The target is integration host factor subunit alpha.

Target sequence: MSDKTLTRMDLSEAVFREVGLSRNESAQLVESVLQHVSDALASGETVKISSFGTFTVRDKSARIGRNPKTGDEVPISPRRVLTFRPSHLMKERVAAGGKN

Starting binder: SAKARAIDLRRQLSEAEFEEEERRGGRSFFGELARRSSAAAGISPSELLRAFRVIFDRLEEAFVRLLAAQ

Backbone model:
Amino acid sequence: MSDKTLTRMDLSEAVFREVGLSRNESAQLVESVLQHVSDALASGETVKISSFGTFTVRDKSARIGRNPKTGDEVPISPRRVLTFRPSHLMKERVAAGGKN
Amino acid sequence: SAKARAIDLRRQLSEAEFEEEERRGGRSFFGELARRSSAAAGISPSELLRAFRVIFDRLEEAFVRLLAAQ
């Protein structure tokens, strides 16, 4: 097993070697893909990657909570929550120890 | 809702499917990515599709290792 973390540079190298784009083209494409996924999530869109999983963004609206010790009202600011749900296929691959 | 839309990133997308995604009205994930990538780097649709497969295959492999380590 490899201890190495997958990086943007690793992705760029893979594109360079396997597709034959220049190093600059490969780096730009990797950045563009990651940025586009990030932009979609930031806009609140769901991103589903077939056989991989689903990233879901939920907007939690502002509301009034209460301090249970004092009873005082406490404002709760709006926020955005990102979750990931692995696909069934990915779960099977994990259970098999990374084989097929 | 108008903000909740599924983006289905296929592992193997033909040039015809890619061109159809691009034509579907601009806001699709692949359509927007194709415009950005083609304009910026001059990459052919075929090269773009192969690059997508390489990128997501590597990401999938890394995620499988990460989840198996838990």

Every structure and outcome here was computed, with changes in binding judged by a model's score for the predicted interface rather than by experiment.

## Step 1: Positions 37 and 41

We began with Ser37Val and Ala41Val, in the binder's second helix. Ser37 had only grazed the target's Leu29 and Ser32, and Ala41 its Glu25 and Gln28.

The pair was predicted to bind better and became the parent sequence, the best design so far and the basis for further mutations. Val37 rested against the target's Leu29, and Val41 against its Glu25 and Gln28. The branched side chains probably filled space along that helix, although some neighboring contacts were lost.

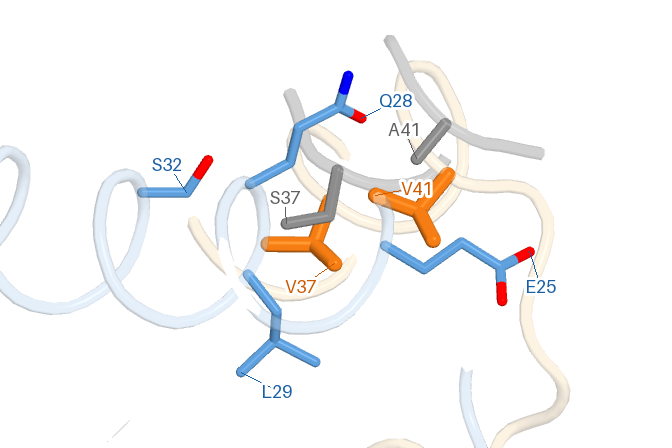
Ser37Val and Ala41Val by the target's Glu25, Gln28, Leu29 and Ser32, with old side chains gray, new ones orange and target residues blue. Only one of the repeated predictions is pictured each time, with dashes for its possible hydrogen bonds; some don't hold up in repeat predictions, and the text doesn't count them.

## Step 2: Position 32

Next came Glu32Arg, in the same helix, where the glutamate had brushed the target's His36.

This was superior by the score, and was kept. Arg32 formed a salt bridge with the target's Glu45, so the likely benefit was a positive charge replacing a negative one near an acidic loop residue.

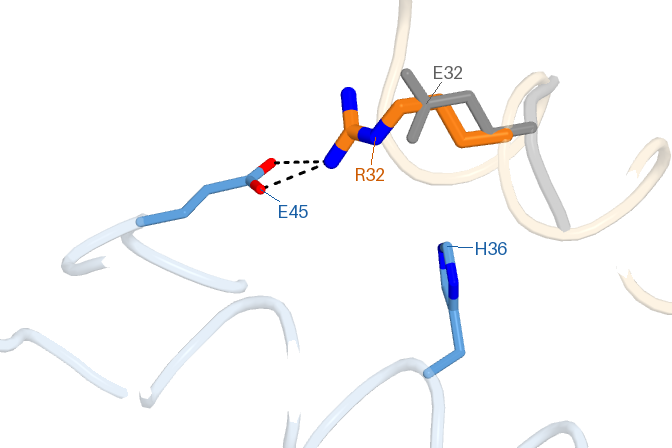
Glu32Arg with the target's His36 and Glu45.

## Step 3: Positions 33 and 63

Leu33Gln was paired with Phe63His, in the third helix. Leu33 had lain against the target's Val33 and His36, and Phe63 against its Phe84 and Met90.

Predicted binding was far worse, and the model could not place the binder reliably. Both mutations put polar groups on largely hydrophobic surfaces, and either could have been responsible.

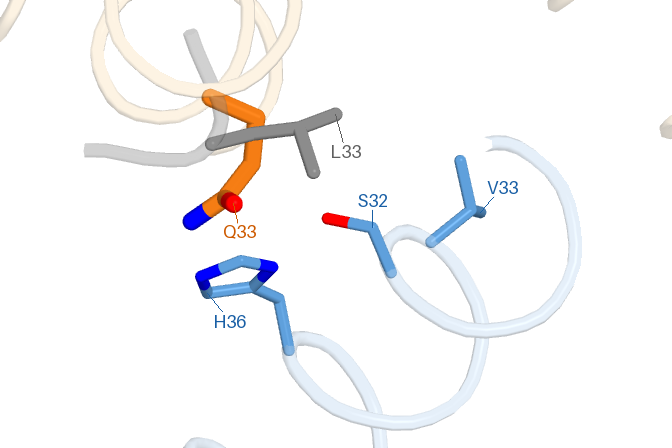
Leu33Gln with the target's Ser32, Val33 and His36.

## Step 4: Positions 29 and 50

We then had Phe29His and Arg50Met. In the second helix, Phe29 had covered the target's His36, Val37, Ala40 and Val47; in the third, Arg50 had leaned on its Val19.

The variant was far inferior by the score, with no dependable structure of the complex. Histidine may have suited that nonpolar patch poorly, but its effect could not be separated from the methionine's.

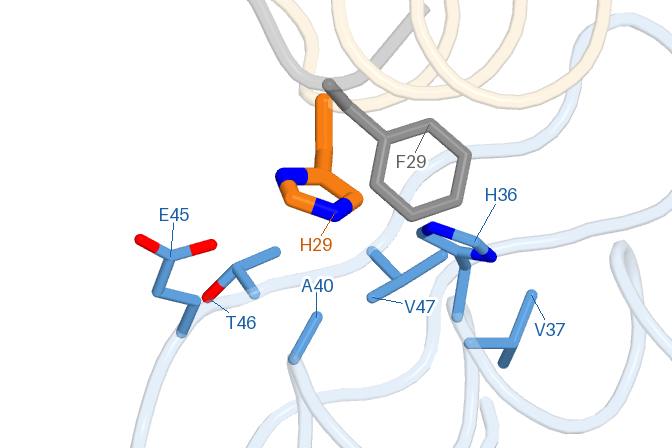
Phe29His with the target's His36, Val37, Ala40 and Val47.

## Step 5: Position 7

Ile7Arg changed a first-helix residue that had no lasting contact with the target in the parent sequence.

The score was essentially unchanged, and the parent sequence stayed. Arg7 only skimmed the target's Asn100, apparently too little to matter.

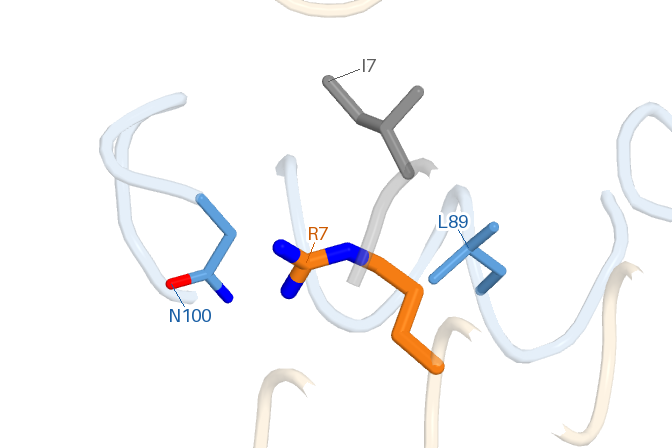
Ile7Arg with the target's Leu89 and Asn100, the old binder laid onto the new pose.

## Step 6: Positions 53 and 64

Arg53Gln and Val64Phe both fell in the third helix. Arg53 had hydrogen-bonded to the backbone of the target's Ser50, while Val64 sat against its Arg93 and Val94.

Together they were predicted to bind worse. Gln53 made no consistent contact, and Phe64 met the same partners as valine. The ring may have been too bulky, though the mutations were not tested separately.

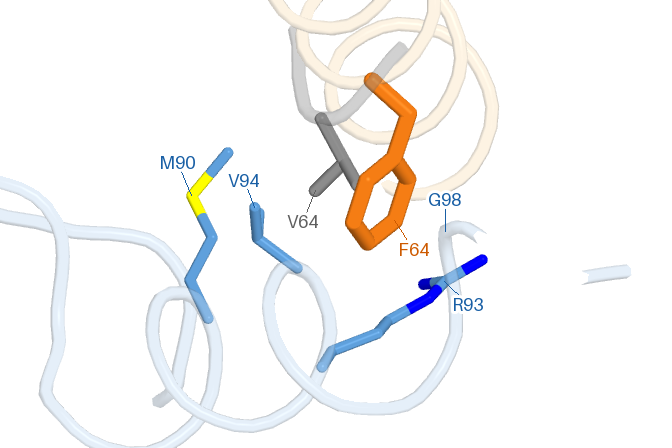
Val64Phe with the target's Met90, Arg93 and Val94.

## Step 7: Positions 51 and 60

Ala51Trp and Glu60Thr followed, in the same helix. Ala51 had nestled against the target's Val15 and Leu29. Glu60 had touched its Phe52 and Met90 and formed a salt bridge with its Arg93.

By the score this was far inferior, and no trustworthy binding arrangement emerged. Tryptophan plausibly overfilled a space suited to alanine, and the shorter threonine may also have cost packing.

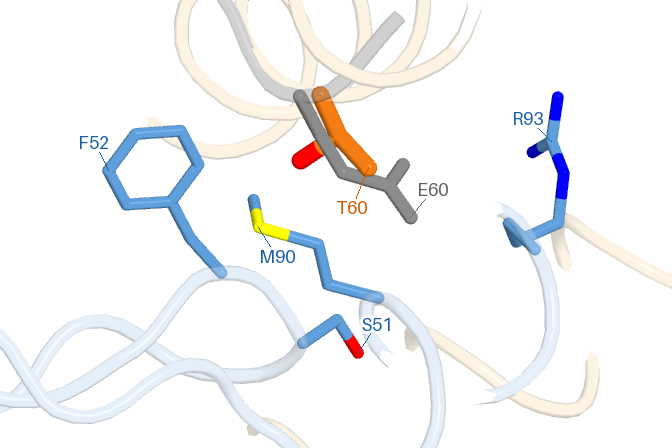
Glu60Thr with the target's Phe52, Met90 and Arg93.

## Step 8: Positions 36 and 53

Here the mutations were Arg36Leu and Arg53Ala. Arg36, in the second helix, had touched the target's Ser32 and His36, hydrogen-bonded to its Gln35 backbone and paired with its Asp39. Arg53 had bonded to the target's Ser50 backbone.

The model predicted much worse binding. Leu36 retained only the target's His36, and Ala53 had no steady partner. Neither side chain could make the arginines' polar interactions, which may explain the drop.

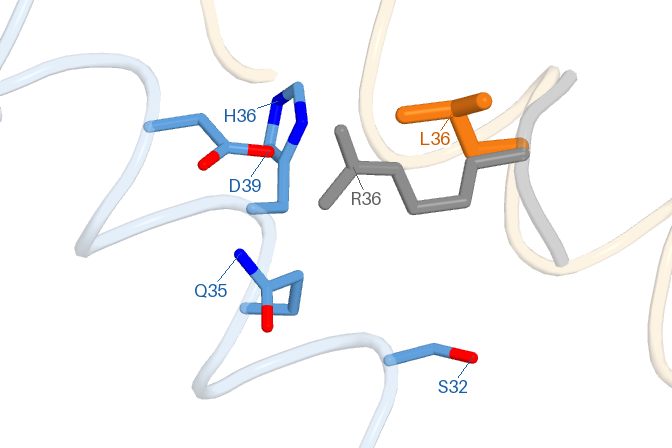
Arg36Leu with the target's Ser32, Gln35, His36 and Asp39.

## Step 9: Position 14

Ser14Phe replaced a first-helix serine that lay just within reach of the target's Ser50 and Ser51.

Predicted binding was about the same, so the mutation was not retained. Phe14 settled against the target's Ile49 and Ser50, while the binder's Arg53 lost its hydrogen bond. Gains and losses may have canceled.

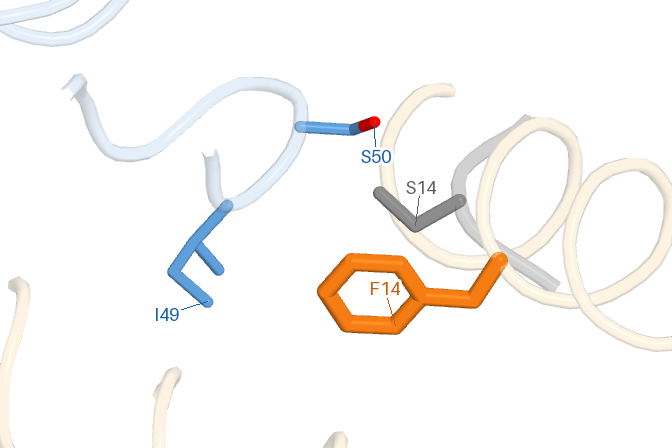
Ser14Phe with the target's Ile49 and Ser50, the old binder laid onto the new pose.

## Step 10: Positions 10, 37 and 54

Arg10Asn, Val37Thr and Val54Tyr touched each helix in turn. Arg10 had rested on the target's Leu89, near its like-charged Arg93. Val37 now only grazed the target's Leu29 and Ser32, and Val54 lay against its Ala14, Val15 and Glu18.

The combination was far inferior by the score and yielded no reliable complex. Crowding by tyrosine was one possible cause among the three mutations.

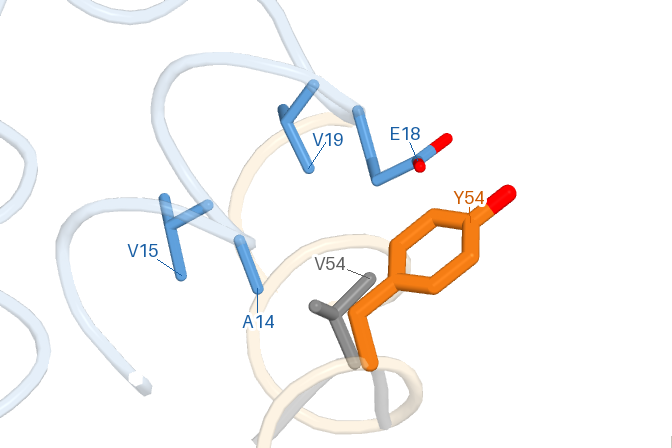
Val54Tyr with the target's Ala14, Val15, Glu18 and Val19.

## Step 11: Positions 7 and 63

Ile7Arg returned with Phe63Leu. Ile7 still lacked a steady partner, and Phe63 lay against the target's Phe84 and Met90.

This design was predicted to bind better, and both mutations entered the parent sequence. Leu63 kept the target's Met90, and the binder's Leu59 gained its Leu11. Since Ile7Arg alone had been neutral and Arg7 made no lasting contact, leucine probably drove the gain. Smaller but still hydrophobic, it may have let the helix settle.

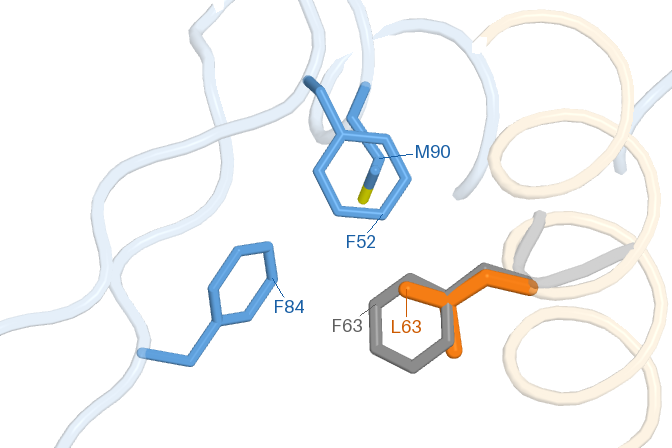
Phe63Leu with the target's Phe52, Phe84 and Met90.

## Step 12: Positions 14 and 40

Ser14Phe was now combined with Ala40Glu, in the second helix. Ser14 had lightly touched the target's Ser50 and Ser51, and Ala40 its Gln28 and Ser32.

The result was inferior by the score. Glu40 hydrogen-bonded to the target's Ser32 and His36, but the binder's Phe29 and Leu33 lost their backbone bonds to that histidine, and Phe14 made only glancing contact. The new bonds may simply have displaced old ones.

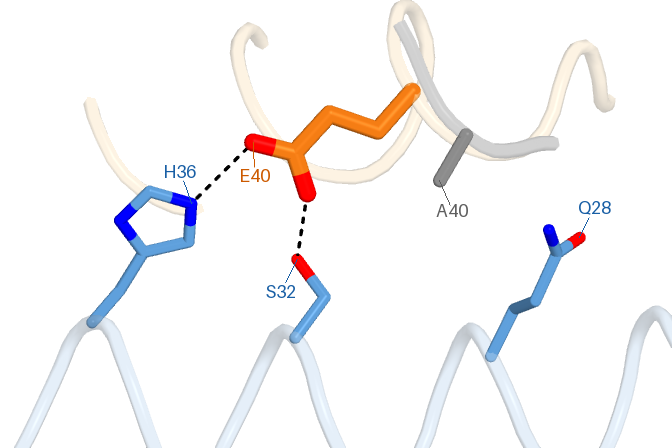
Ala40Glu with the target's Gln28, Ser32 and His36.

## Step 13: Positions 14, 21 and 53

This step joined Ser14Phe, Glu21Asp and Arg53Ala. Ser14 had skirted the target's Ser50 and Ser51, first-helix Glu21 had leaned on its Lys48, and Arg53 had bonded to its Ser50 backbone.

Binding was predicted to be better, and all three were carried forward. Phe14 lay against the target's Ile49, while Asp21 and Ala53 had no steady partners. The binder's Arg7 gained a salt bridge to the target's Glu18, and its Arg10 a hydrogen bond to the target's Ser51. Trimming side chains may have let the first helix reseat. Ala53 was evidently tolerable here, which cast suspicion on Arg36Leu in step 8.

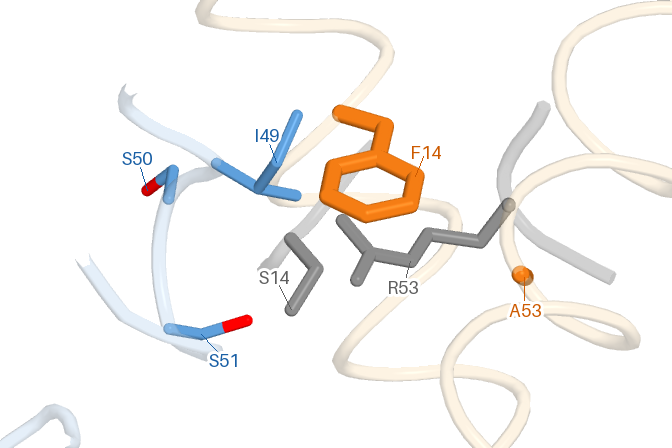
Ser14Phe and Arg53Ala with the target's Ile49, Ser50 and Ser51, the old binder laid onto the new pose.

## Step 14: Positions 40 and 60

Ala40Glu reappeared alongside Glu60Leu. Ala40 had brushed the target's Gln28 and Ser32; Glu60 had touched its Phe52 and Met90 and paired with its Arg93.

The pair proved superior by the score and formed the new parent sequence. Glu40 hydrogen-bonded to the target's Ser32 and His36, with a backbone bond to its Gln28. Leu60 gave up the salt bridge but fitted against the target's Phe52, Leu89 and Met90, a hydrophobic cluster that likely suited it. Neither mutation was isolated, and the contrast with step 12 suggested that Glu40's value depended on context.

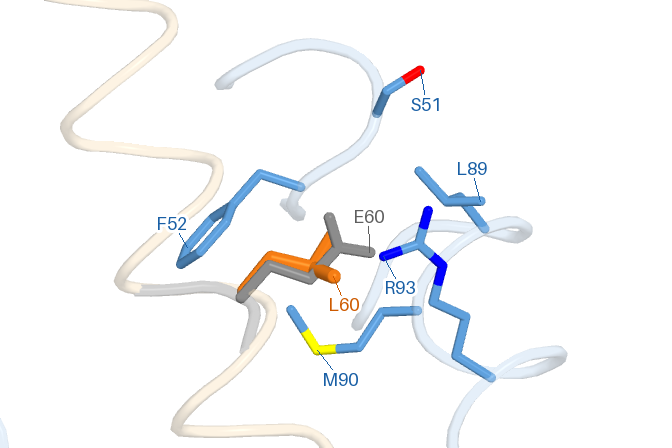
Glu60Leu with the target's Phe52, Leu89, Met90 and Arg93.

## Step 15: Positions 37 and 50

Next were Val37Arg and Arg50Leu. Val37 had by now settled against the target's Leu29, Ser32 and Val33, and Arg50 rested on its Val19.

They were predicted to bind far worse. Leu50 kept its predecessor's contact, but Arg37 left the hydrophobic residues and hydrogen-bonded to the target's Ser32, while the binder's Glu40 lost its hydrogen bonds. The arginine probably disrupted both packing and polar contacts, though Leu50 may have contributed.

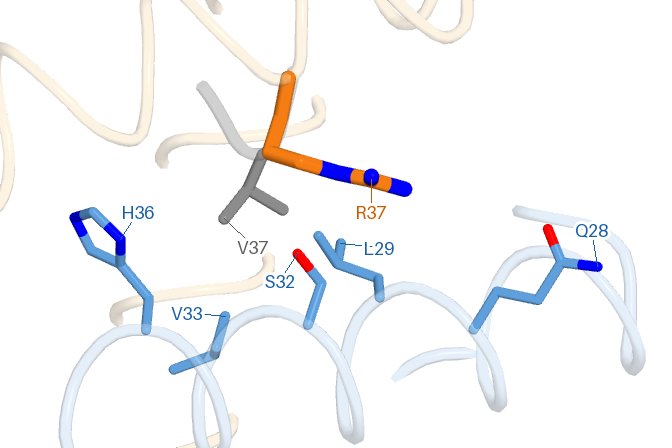
Val37Arg with the target's Leu29, Ser32, Val33 and His36.

## Step 16: Positions 56 and 58

Phe56Tyr and Arg58Glu altered the third helix. Phe56 had lain against the target's Ile49 and Phe52, and Arg58 against its Leu11 and Ala14, near its positively charged Arg17.

The score marked this as far inferior. Glu58 kept the packing and removed the like-charge pairing. Tyr56 hydrogen-bonded to the target's Ser51 backbone, while the binder's Arg10 lost its bonds to that loop. The hydroxyl may have displaced Arg10, or Glu58 may have been repelled by the target's Glu18.

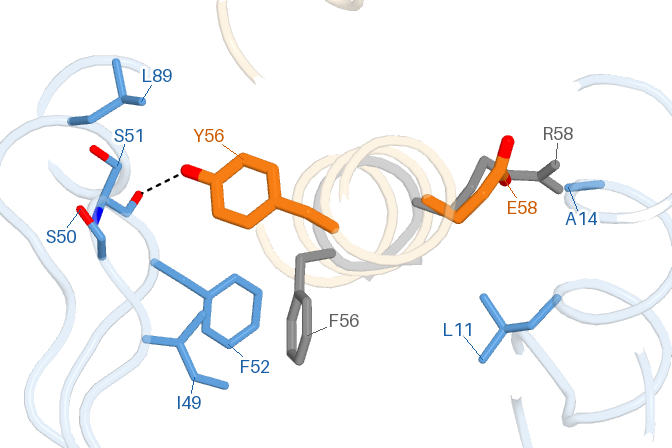
Phe56Tyr and Arg58Glu with the target's Leu11, Ala14, Ile49, Ser51 and Phe52.

## Step 17: Positions 33 and 67

Leu33Ile came with Leu67Val, near the end of the third helix. The leucines had touched the target's His36 and Val94, respectively.

Predicted binding was worse. Both replacements kept those partners, so the contacts offered no explanation. Side chains that branch next to the backbone generally suit helices less well than leucine, which may have mattered.

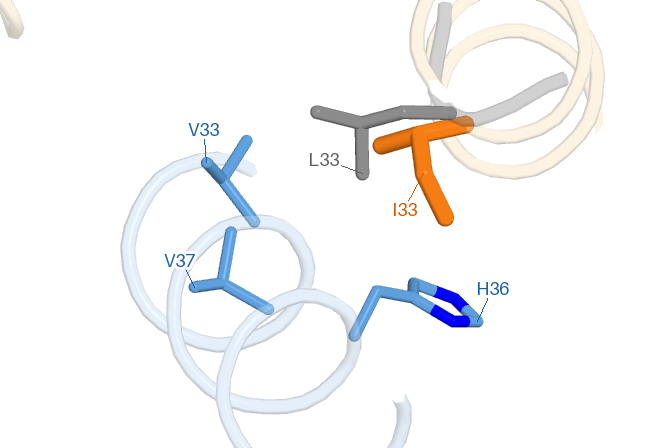
Leu33Ile with the target's Val33, His36 and Val37.

## Step 18: Positions 55, 59 and 64

Ile55Leu, Leu59Ile and Val64Asp ran along the third helix. Ile55 had met the target's Leu11, Val15 and Val30; Leu59 its Leu6, Leu11 and Phe52; and Val64 its Arg93 and Val94.

This variant was far inferior by the score. Leu55 traded the target's Val15 and Val30 for its Val33, Ile59 kept only its Phe52, and Asp64 hardly reached its former partners. Shape likely mattered as well as hydrophobicity, although the added charge could also have hurt.

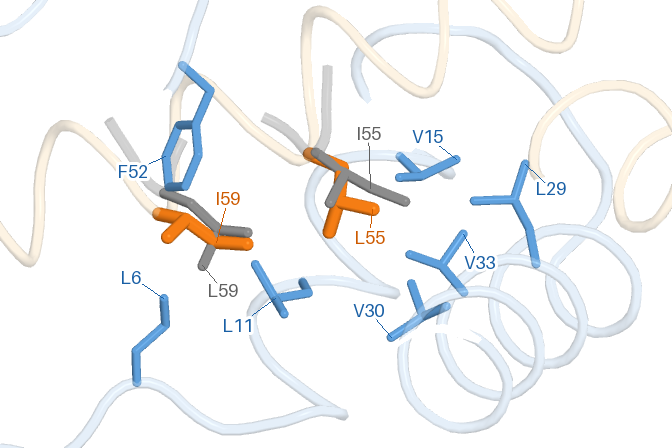
Ile55Leu and Leu59Ile with the target's Leu6, Leu11, Val15, Val30, Val33 and Phe52.

## Step 19: Positions 17, 32 and 40

Here we had Glu17Pro, Arg32Lys and Glu40Asp. First-helix Glu17 had hydrogen-bonded to the target's Ser50, Arg32 had paired with its Glu45, and Glu40 had bonded to its Gln28, Ser32 and His36.

The design was predicted to bind much worse. Lys32 preserved the salt bridge, and Asp40 the bonds to the target's Ser32 and His36. Pro17 touched the target's Ser50 without a hydrogen bond, and the binder's Arg7 and Arg10 lost their salt bridge and backbone bonds, respectively. Proline may have distorted the first helix, though it was not tested alone.

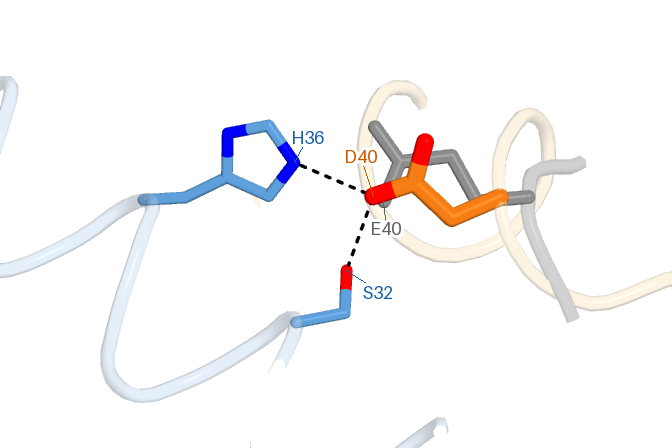
Glu40Asp with the target's Ser32 and His36.

## What the target wants

The best design overall came from step 14. It was far superior to the start by the score, with a confidently modelled interface.

Final binder: SAKARARDLRRQLFEAEFEEDERRGGRSFFGRLARRVSAEVGISPSELLRAFAVIFDRLLEALVRLLAAQ

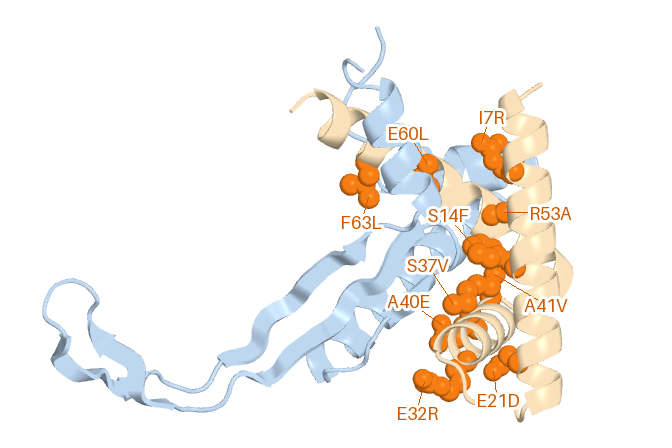
The whole final complex, with the target pale blue, the binder pale orange and side chains that differ from the start as orange spheres.

The predictions favored a closely fitted hydrophobic third helix. The binder's Ala51, Val54, Ile55 and Leu59 covered the target's Leu6, Leu11, Val15, Leu29 and Val30. Its Phe56, Leu60, Leu63, Val64 and Leu67 continued across the target's Ile49, Phe52, Met90 and Val94. Elsewhere, the favored design had valines at 37 and 41 against the target's Leu29, Leu33 against its His36, and phenylalanines at 14 and 29 on its Ile49 and Val47, respectively.

Around that core, the predictions favored well-placed polar groups: binder Arg32 for the target's Glu45, Arg7 for its Glu18, Arg10 and Glu17 for its Ser50 and Ser51 loop, and, in the right context, Glu40 for its Ser32 and His36.

They disfavored designs with large rings at binder positions 51, 54 or 64, polar replacements at 29, 33, 37 or 63, leucine for Arg36, altered branching in the core, or proline within the first helix. Those warnings came from combined mutations, so each remained tentative. Across the steps, a new hydrogen bond was no guarantee of better predicted binding, especially when existing ones disappeared.